# Shaping a minibinder against a phosphopantetheinyl transferase

The target is a Flavobacterium phosphopantetheinyl transferase: MIGNDLVDLATAAKESNWRRKGYLGKIFTDSEQSYIKNSVLQETAVWVLWSMKEAAYKIWNRKSGIRSFNPKSFQCDVARMNQSAASGTIRVGGTFYLSDTQINSEFVHTVCRIADCRKPLFVTIVKHESDIERRNDLTRDMNGILRVAGVPGALISKSHHGGYCSYLSTFKMI

The starting binder has 70 residues: QQELSGAYRQARIIRDTLESLRRNGGSPEVREALLEAASSFERALRDDDDEDSRRARDLLEETRREFARQ

Modelled complex:
């Protein structure tokens, strides 16, 4: 079980005023807000934490069938962070998800997986979804979720925001 | 395309999170739940004999010993 979330930083800055009073309190727990406040890179911390919640929600939703998203129920710990990467965990009830985040000047991209997902994962980020979705072995199921034919147990997760598309897979995409 | 390696990376994240909780005064309940997740992951790896899985099991065992002493 895998999930991802991409945040185009320029687009996020236009769509969201995270500094607005009350914004952080709707999304983040007290400990997460303290983490943001104490971070050298506060805006990056906001999007790292947000993308952790979104990526974990993808796994949780597909596993539970529950479609309602309460961001505070996805309790994050950012264990490490620097200018190019972060890693951590997300707790939902009694379950932990593990996260890896790529950070650069253009985007934040978080990968989540359940603890027993032992296989290597592959990340492919492109500007145009046609660079990937022209593949004849990719289809969408009745819920719009990308599927790959001919590889038993293979998983793929897509995220798109602003000018970027990301694909997380259990197989080499290219 | 970027590859994210499997078991050892996951074990490292679990250990790094436990270190973060110890450093920041995280709740005993969260620490205990994460140690249980680490034990579950160690058990899931027991029949995997590749180098990555062996490194992961070693790290998880060391982590259990270090953090369960509380």
């Amino acid at each position: 079980m895998i999930g991802n979330d991409l945040v185009d930083l320029a687009t996020a800055a236009k769509e969201s005023n995270w500094r607005r009073k009350g914004y952080l309190g709707k999304i983040f727990t007290d400990s997460e807000q303290s983490y943001i406040k104490n971070s050298v890179l506060q805006e990056t911390a906001v999007w790292v934490l947000w993308s952790m919640k979104e990526a974990a929600y993808k796994i949780w939703n597909r596993k539970s069938g529950i479609r309602s998203f309460n961001p505070k129920s996805f309790q994050c710990d950012v264990a490490r962070m620097n200018q190019s990467a972060a890693s951590g965990t997300i707790r939902v009830g009694g379950t932990f998800y593990l996260s890896d985040t790529q950070i650069n000047s253009e985007f934040v991209h978080t990968v989540c997986r359940i603890a027993d997902c032992r296989k290597p994962l592959f990340v492919t980020i492109v500007k145009h979804e046609s660079d990937i979705e022209r593949r004849n072995d990719l289809t969408r199921d009745m819920n719009g979720i990308l599927r790959v034919a001919g590889v038993p147990g293979a998983l793929i997760s897509k995220s798109h925001h602003g000018g970027y598309c990301s694909y997380l897979s259990t197989f080499k995409m290219i | 395309q970027q590859e994210l390696s499997g078991a050892y990376r996951q074990a490292r994240i679990i250990r790094d999170t436990l270190e973060s909780l110890r450093r920041n005064g995280g709740s005993p309940e969260v620490r205990e739940a994460l140690l249980e997740a680490a034990s579950s992951f160690e058990r899931a790896l027991r029949d995997d004999d590749d180098e990555d899985s062996r490194r992961a099991r070693d790290l998880l065992e060391e982590t259990r010993r270090e953090f369960a002493r509380q």

The site spans target strands bearing hydrophobic F96 and L98 among polar D77, R80, T89, R91, D100 and R113, plus a loop from A115 to L121. The binder meets it mainly with an N-terminal tail and two helices. Every residue numbered above 70 here is the target's, and the rest are the binder's.

All structures and binding effects described are predictions, not measurements. Each round mutates the best design so far, called the template, which changes only when a variant outperforms it.

## The first helix and the target's strands

What does T17N do in the binder's first helix? It underperforms the template by a wide margin in silico. T17 rests against the target's D77 and T89, whereas the variant has no reliable placement. Asparagine lacks threonine's branched shape and methyl group, which may be what fits here.

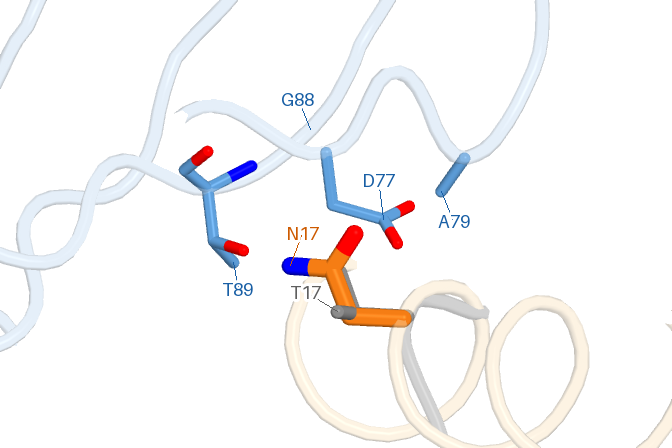
T17N laid onto the earlier pose, with the old side chain gray, the new one orange, and target residues including D77 and T89 blue. Each close-up shows one of several predicted models, with close polar atoms joined by dashes; some don't hold up in repeat predictions, and the text doesn't count them.

How does Q10Y fare, earlier in that helix? The variant underperforms. Q10 lies against L98 and R113 and hydrogen-bonds to the C117 backbone. With tyrosine the binding geometry is uncertain, perhaps because the ring is too bulky.

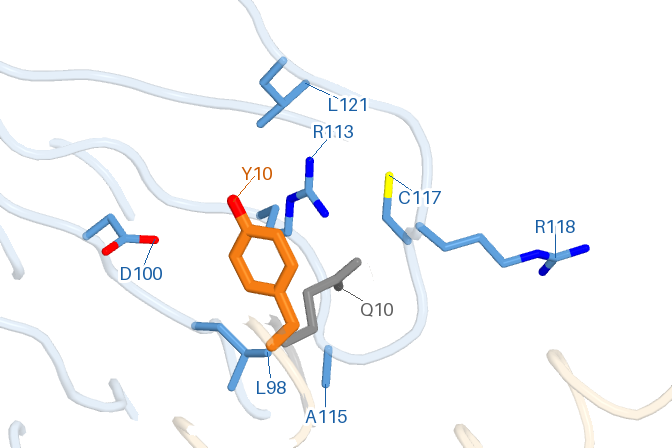
Q10Y beside the target's L98, R113 and C117.

## The tail and the target's loop

Does Q2V matter in the binder's tail? It comes out about level with the template. Both residues make a backbone-to-backbone hydrogen bond with V123, which needs no particular side chain.

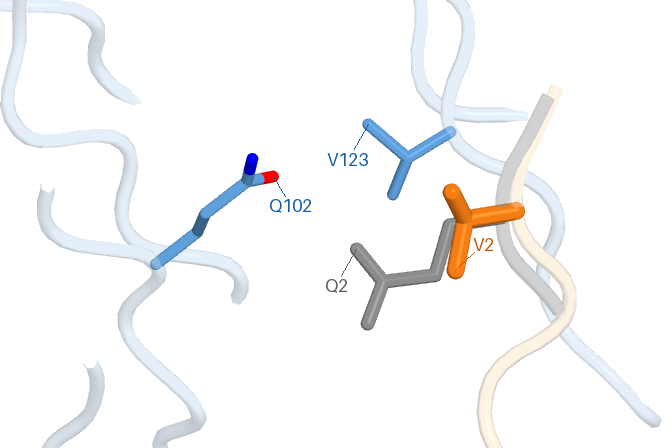
Q2V near the target's Q102 and V123.

And the larger isoleucine of Q2I? This roughly ties as well. The backbone bond to V123 persists, again suggesting that the side chain matters little, and Q2 stays.

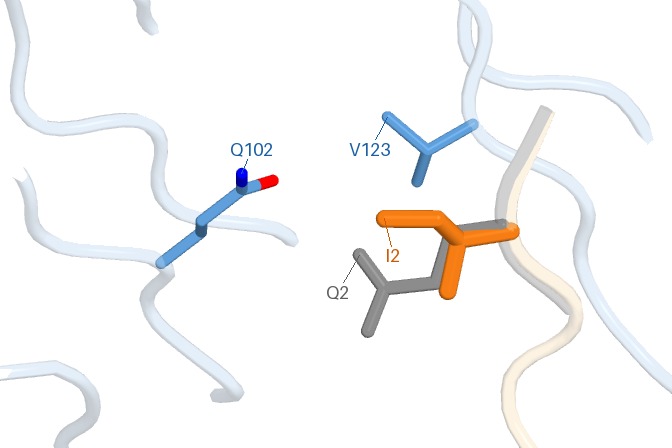
Q2I with the target's Q102 and V123.

What follows from F41V in the second helix? Computed performance is essentially unchanged. F41 touches A115 and D116, while valine reaches only A115, and the binder's I13 loses contact with S87. A smaller nonpolar group seems adequate, though the template keeps F41.

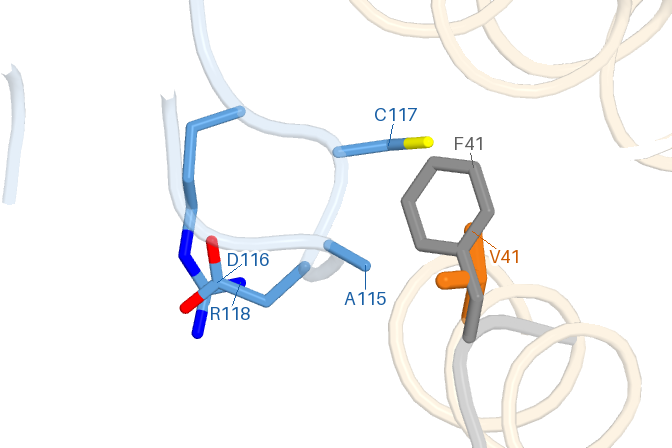
F41V by the target's A115 and D116.

How does the template take Q10F? This mutation underperforms in silico. No dependable arrangement replaces glutamine's contacts with L98, R113 and C117. Since tyrosine behaves alike, the ring is a likelier cause than the hydroxyl.

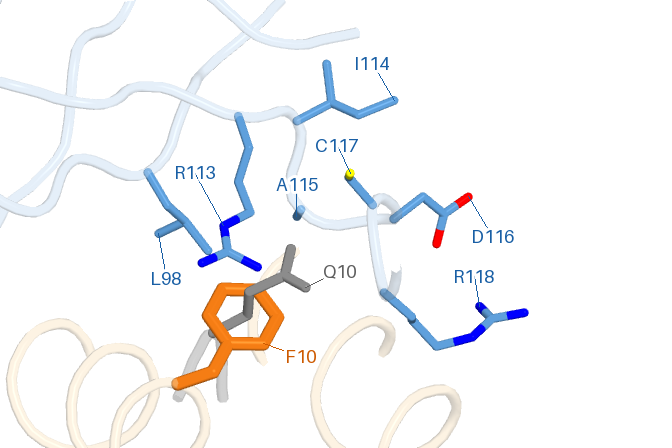
Q10F among the target's L98, R113 and C117.

What happens when A7P, Q10E and R46K come together? They outperform the template, and all three are carried forward. E10 keeps the L98 contact, touches C117 and forms a salt bridge with R113, although the binder's S5 backbone loses its bond to that arginine. A7 only grazes R118, and neither P7 nor either residue at 46 holds a steady contact. The charge pairing is a plausible contributor, but this round isolates no mutation.

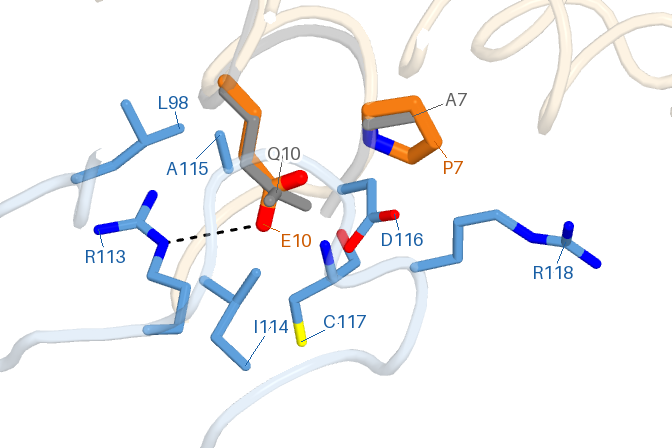
Q10E and A7P near the target's L98, R113, C117 and R118.

## The first helix over L98

What is the effect of I13K, midway along the first helix? It underperforms heavily. I13 sits on S87, G88 and L98, and the lysine variant cannot be placed with confidence. Burying a charge on this uncharged patch is probably costly.

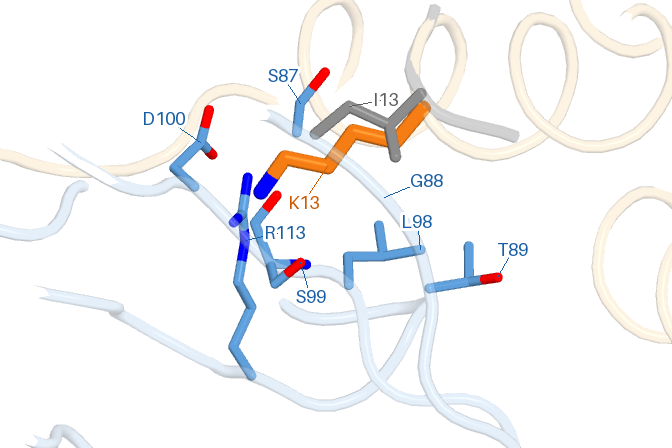
I13K laid onto the earlier pose, by the target's S87, G88 and L98.

How do E10Q, I13V and S20Q fare as a set? In silico they greatly underperform. The template's E10 pairs with R113, I13 covers G88 and L98, and S20 hydrogen-bonds to D77. The variant's position is unresolved, and the lost charge, shorter hydrophobe or longer polar group could each be responsible.

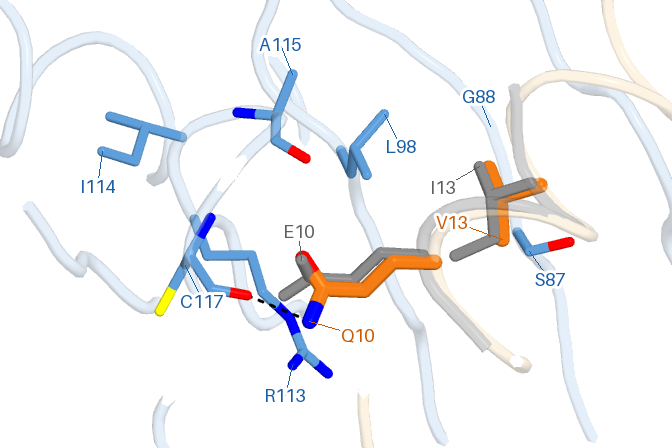
E10Q and I13V with the target's G88, L98 and R113.

What about I13L alone? It too underperforms by a large margin, with no trustworthy binding mode. Leucine matches isoleucine in size and greasiness but branches farther out, so the surface at S87, G88 and L98 appears to select for shape.

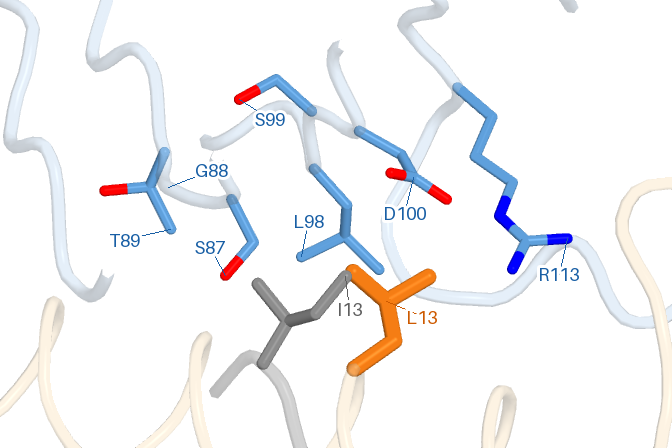
I13L over the target's S87, G88 and L98.

## The tip of the tail

What does Q1W do at the binder's N-terminus? The variant underperforms the template. Q1 lies against F122, K172 and M173 and hydrogen-bonds to the backbones of M173 and I174. Tryptophan touches only T124, and the binder's L45 leaves R118. The lost contacts probably outweigh the new one.

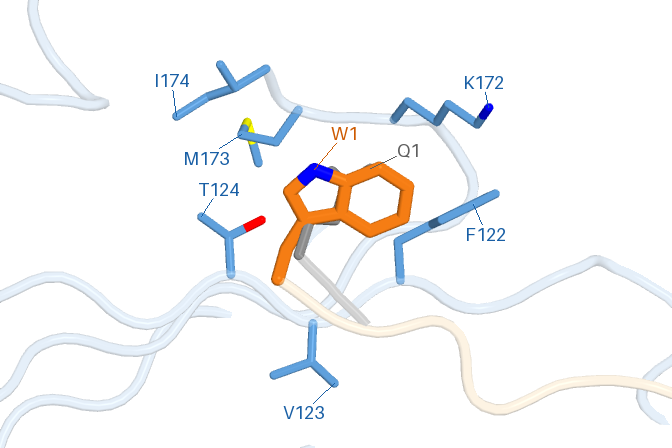
Q1W near the target's F122, T124, M173 and I174.

How does E3Q, removing a charge from the tail, compare? It outperforms in silico and becomes the template. Both residues touch F122, while the binder's distant V30 regains contact with R91. These contacts do not clearly explain the gain.

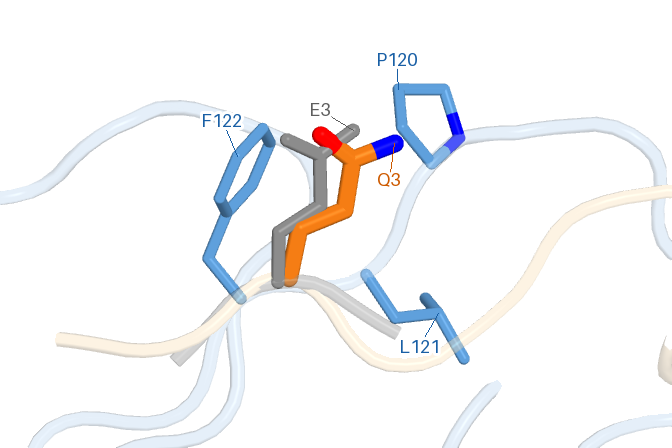
E3Q beside the target's P120 and F122.

## Both helices across the strands and loop

What comes of F41H in the second helix? It underperforms severely. F41 leans on D116, while the histidine variant finds no convincing placement. Given that valine is tolerated, added polarity is a likelier problem than reduced size.

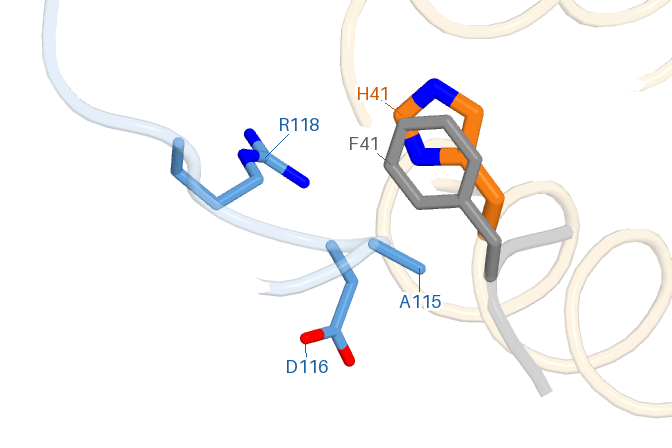
F41H with the target's A115, D116 and R118.

And V30F, earlier in the same helix? This mutation outperforms the template and is kept. Valine touches R91 and F96, and phenylalanine extends that to Q75, D77 and T89, apparently covering more of the strands. Elsewhere, E10 gains a hydrogen bond to the D116 backbone and T17 gains one to T89, although the binder's R9 approaches the like-charged R113 and L45 loses contact with R118.

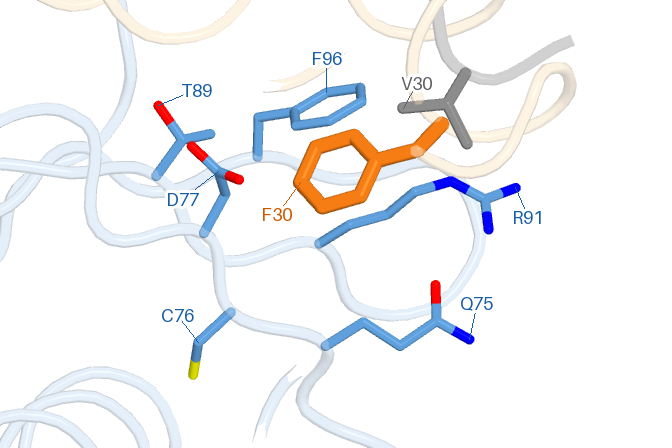
V30F among the target's Q75, D77, T89, R91 and F96.

How does T17N behave on this newer template? Again it underperforms sharply in silico. T17 now hydrogen-bonds to T89 as well as touching it and D77, and with asparagine the placement is uncertain. Being able to hydrogen-bond seems insufficient without threonine's shape.

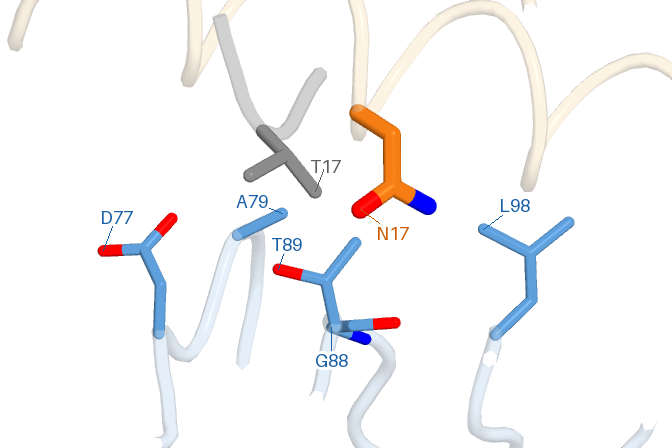
T17N by the target's D77 and T89.

What does a positive charge do, through F41R? The variant underperforms by far. Arginine trades the D116 contact for a hydrogen bond to the A115 backbone, and E10 loses its bonds to the D116 and C117 backbones. New contacts from the binder's L4, S5 and R9 do not compensate. Together with valine and histidine, this suggests a preference for nonpolar side chains.

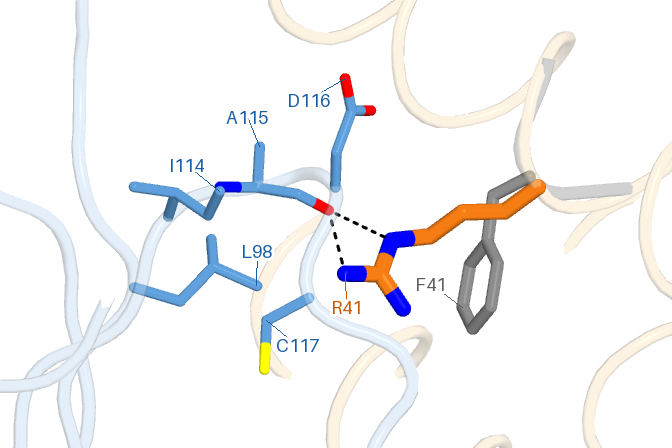
F41R near the target's A115, D116 and C117, with the old binder laid onto the new pose.

Where do I13N, L34I and A37S lead together? They underperform drastically, leaving no reliable pose. In the template, I13 covers S87, G88 and L98, while L34 and A37 meet F96. Two mutations put polar groups into nonpolar contacts. The sensitivity of position 13 makes I13N a suspect, but the effects cannot be separated.

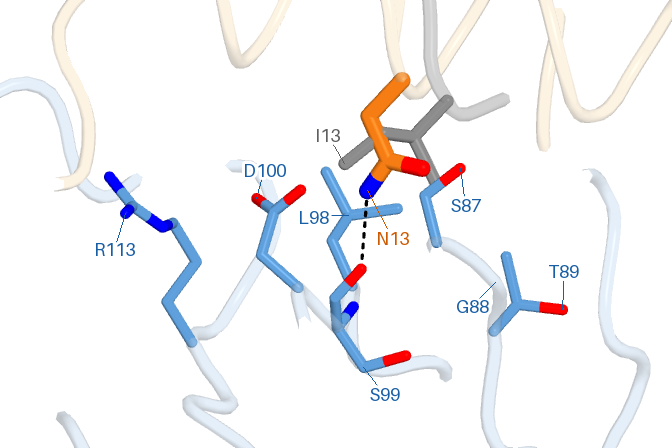
I13N over the target's S87, G88 and L98.

What does E10S do in the first helix? It outperforms in silico and joins the template. E10 touches L98 and bonds to the D116 and C117 backbones, whereas serine nestles against A115 and hydrogen-bonds to its backbone and to R113. The binder's S5 and G6 gain bonds to the K119 and C117 backbones, and P7 meets R118. R9 no longer crowds R113, though the A44 backbone loses its bond to R118. The smaller residue may let the tail settle against the target's loop.

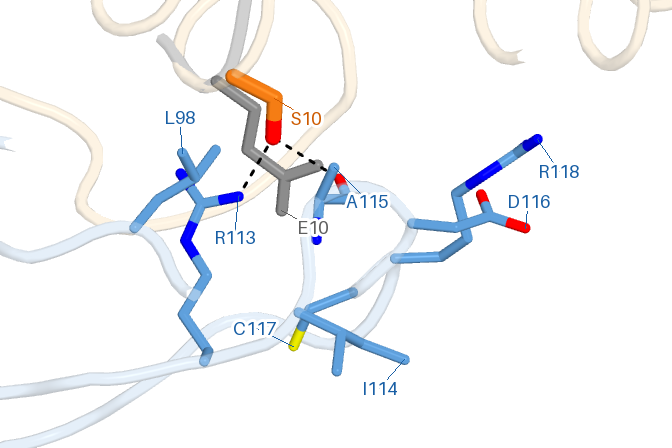
E10S beside the target's L98, R113 and A115.

## The whole interface

The best design carries E3Q, A7P, Q10S, V30F and R46K relative to the start, which it far outperforms in silico, and its interface is confidently predicted.

Its sequence is: QQQLSGPYRSARIIRDTLESLRRNGGSPEFREALLEAASSFERALKDDDDEDSRRARDLLEETRREFARQ

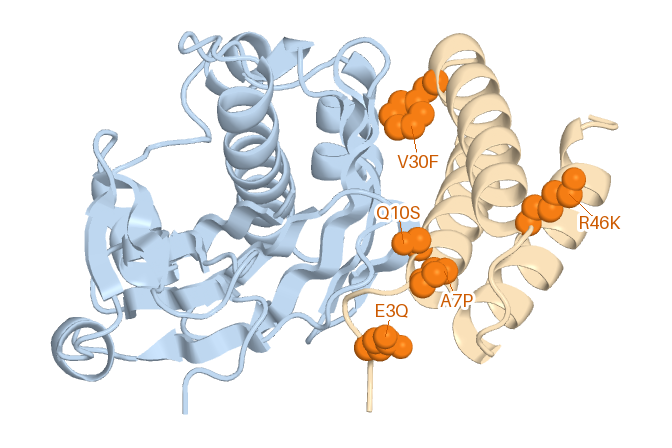
The final complex, with the target pale blue, the binder pale orange and side chains that differ from the start as orange spheres.

What does this target want from a binder? On the strands, the predictions favor the beta-branched I13 over G88 and L98, T17 against D77 and T89, and an aromatic F30 joining A33, L34 and A37 around F96. At the target's loop, they favor a small hydrogen-bonding residue at binder position 10 and a nonpolar one at 41. Modelled salt bridges surround this core, linking the binder's R9, D16, E29 and D48 to D100, R80, R91 and R118, respectively.

In the tail, position 2 is tolerant, and glutamine is favored over glutamate at 3. The predictions argue against tryptophan at 1, aromatic rings at 10, asparagine at 17, histidine or arginine at 41, and replacing I13, even with leucine.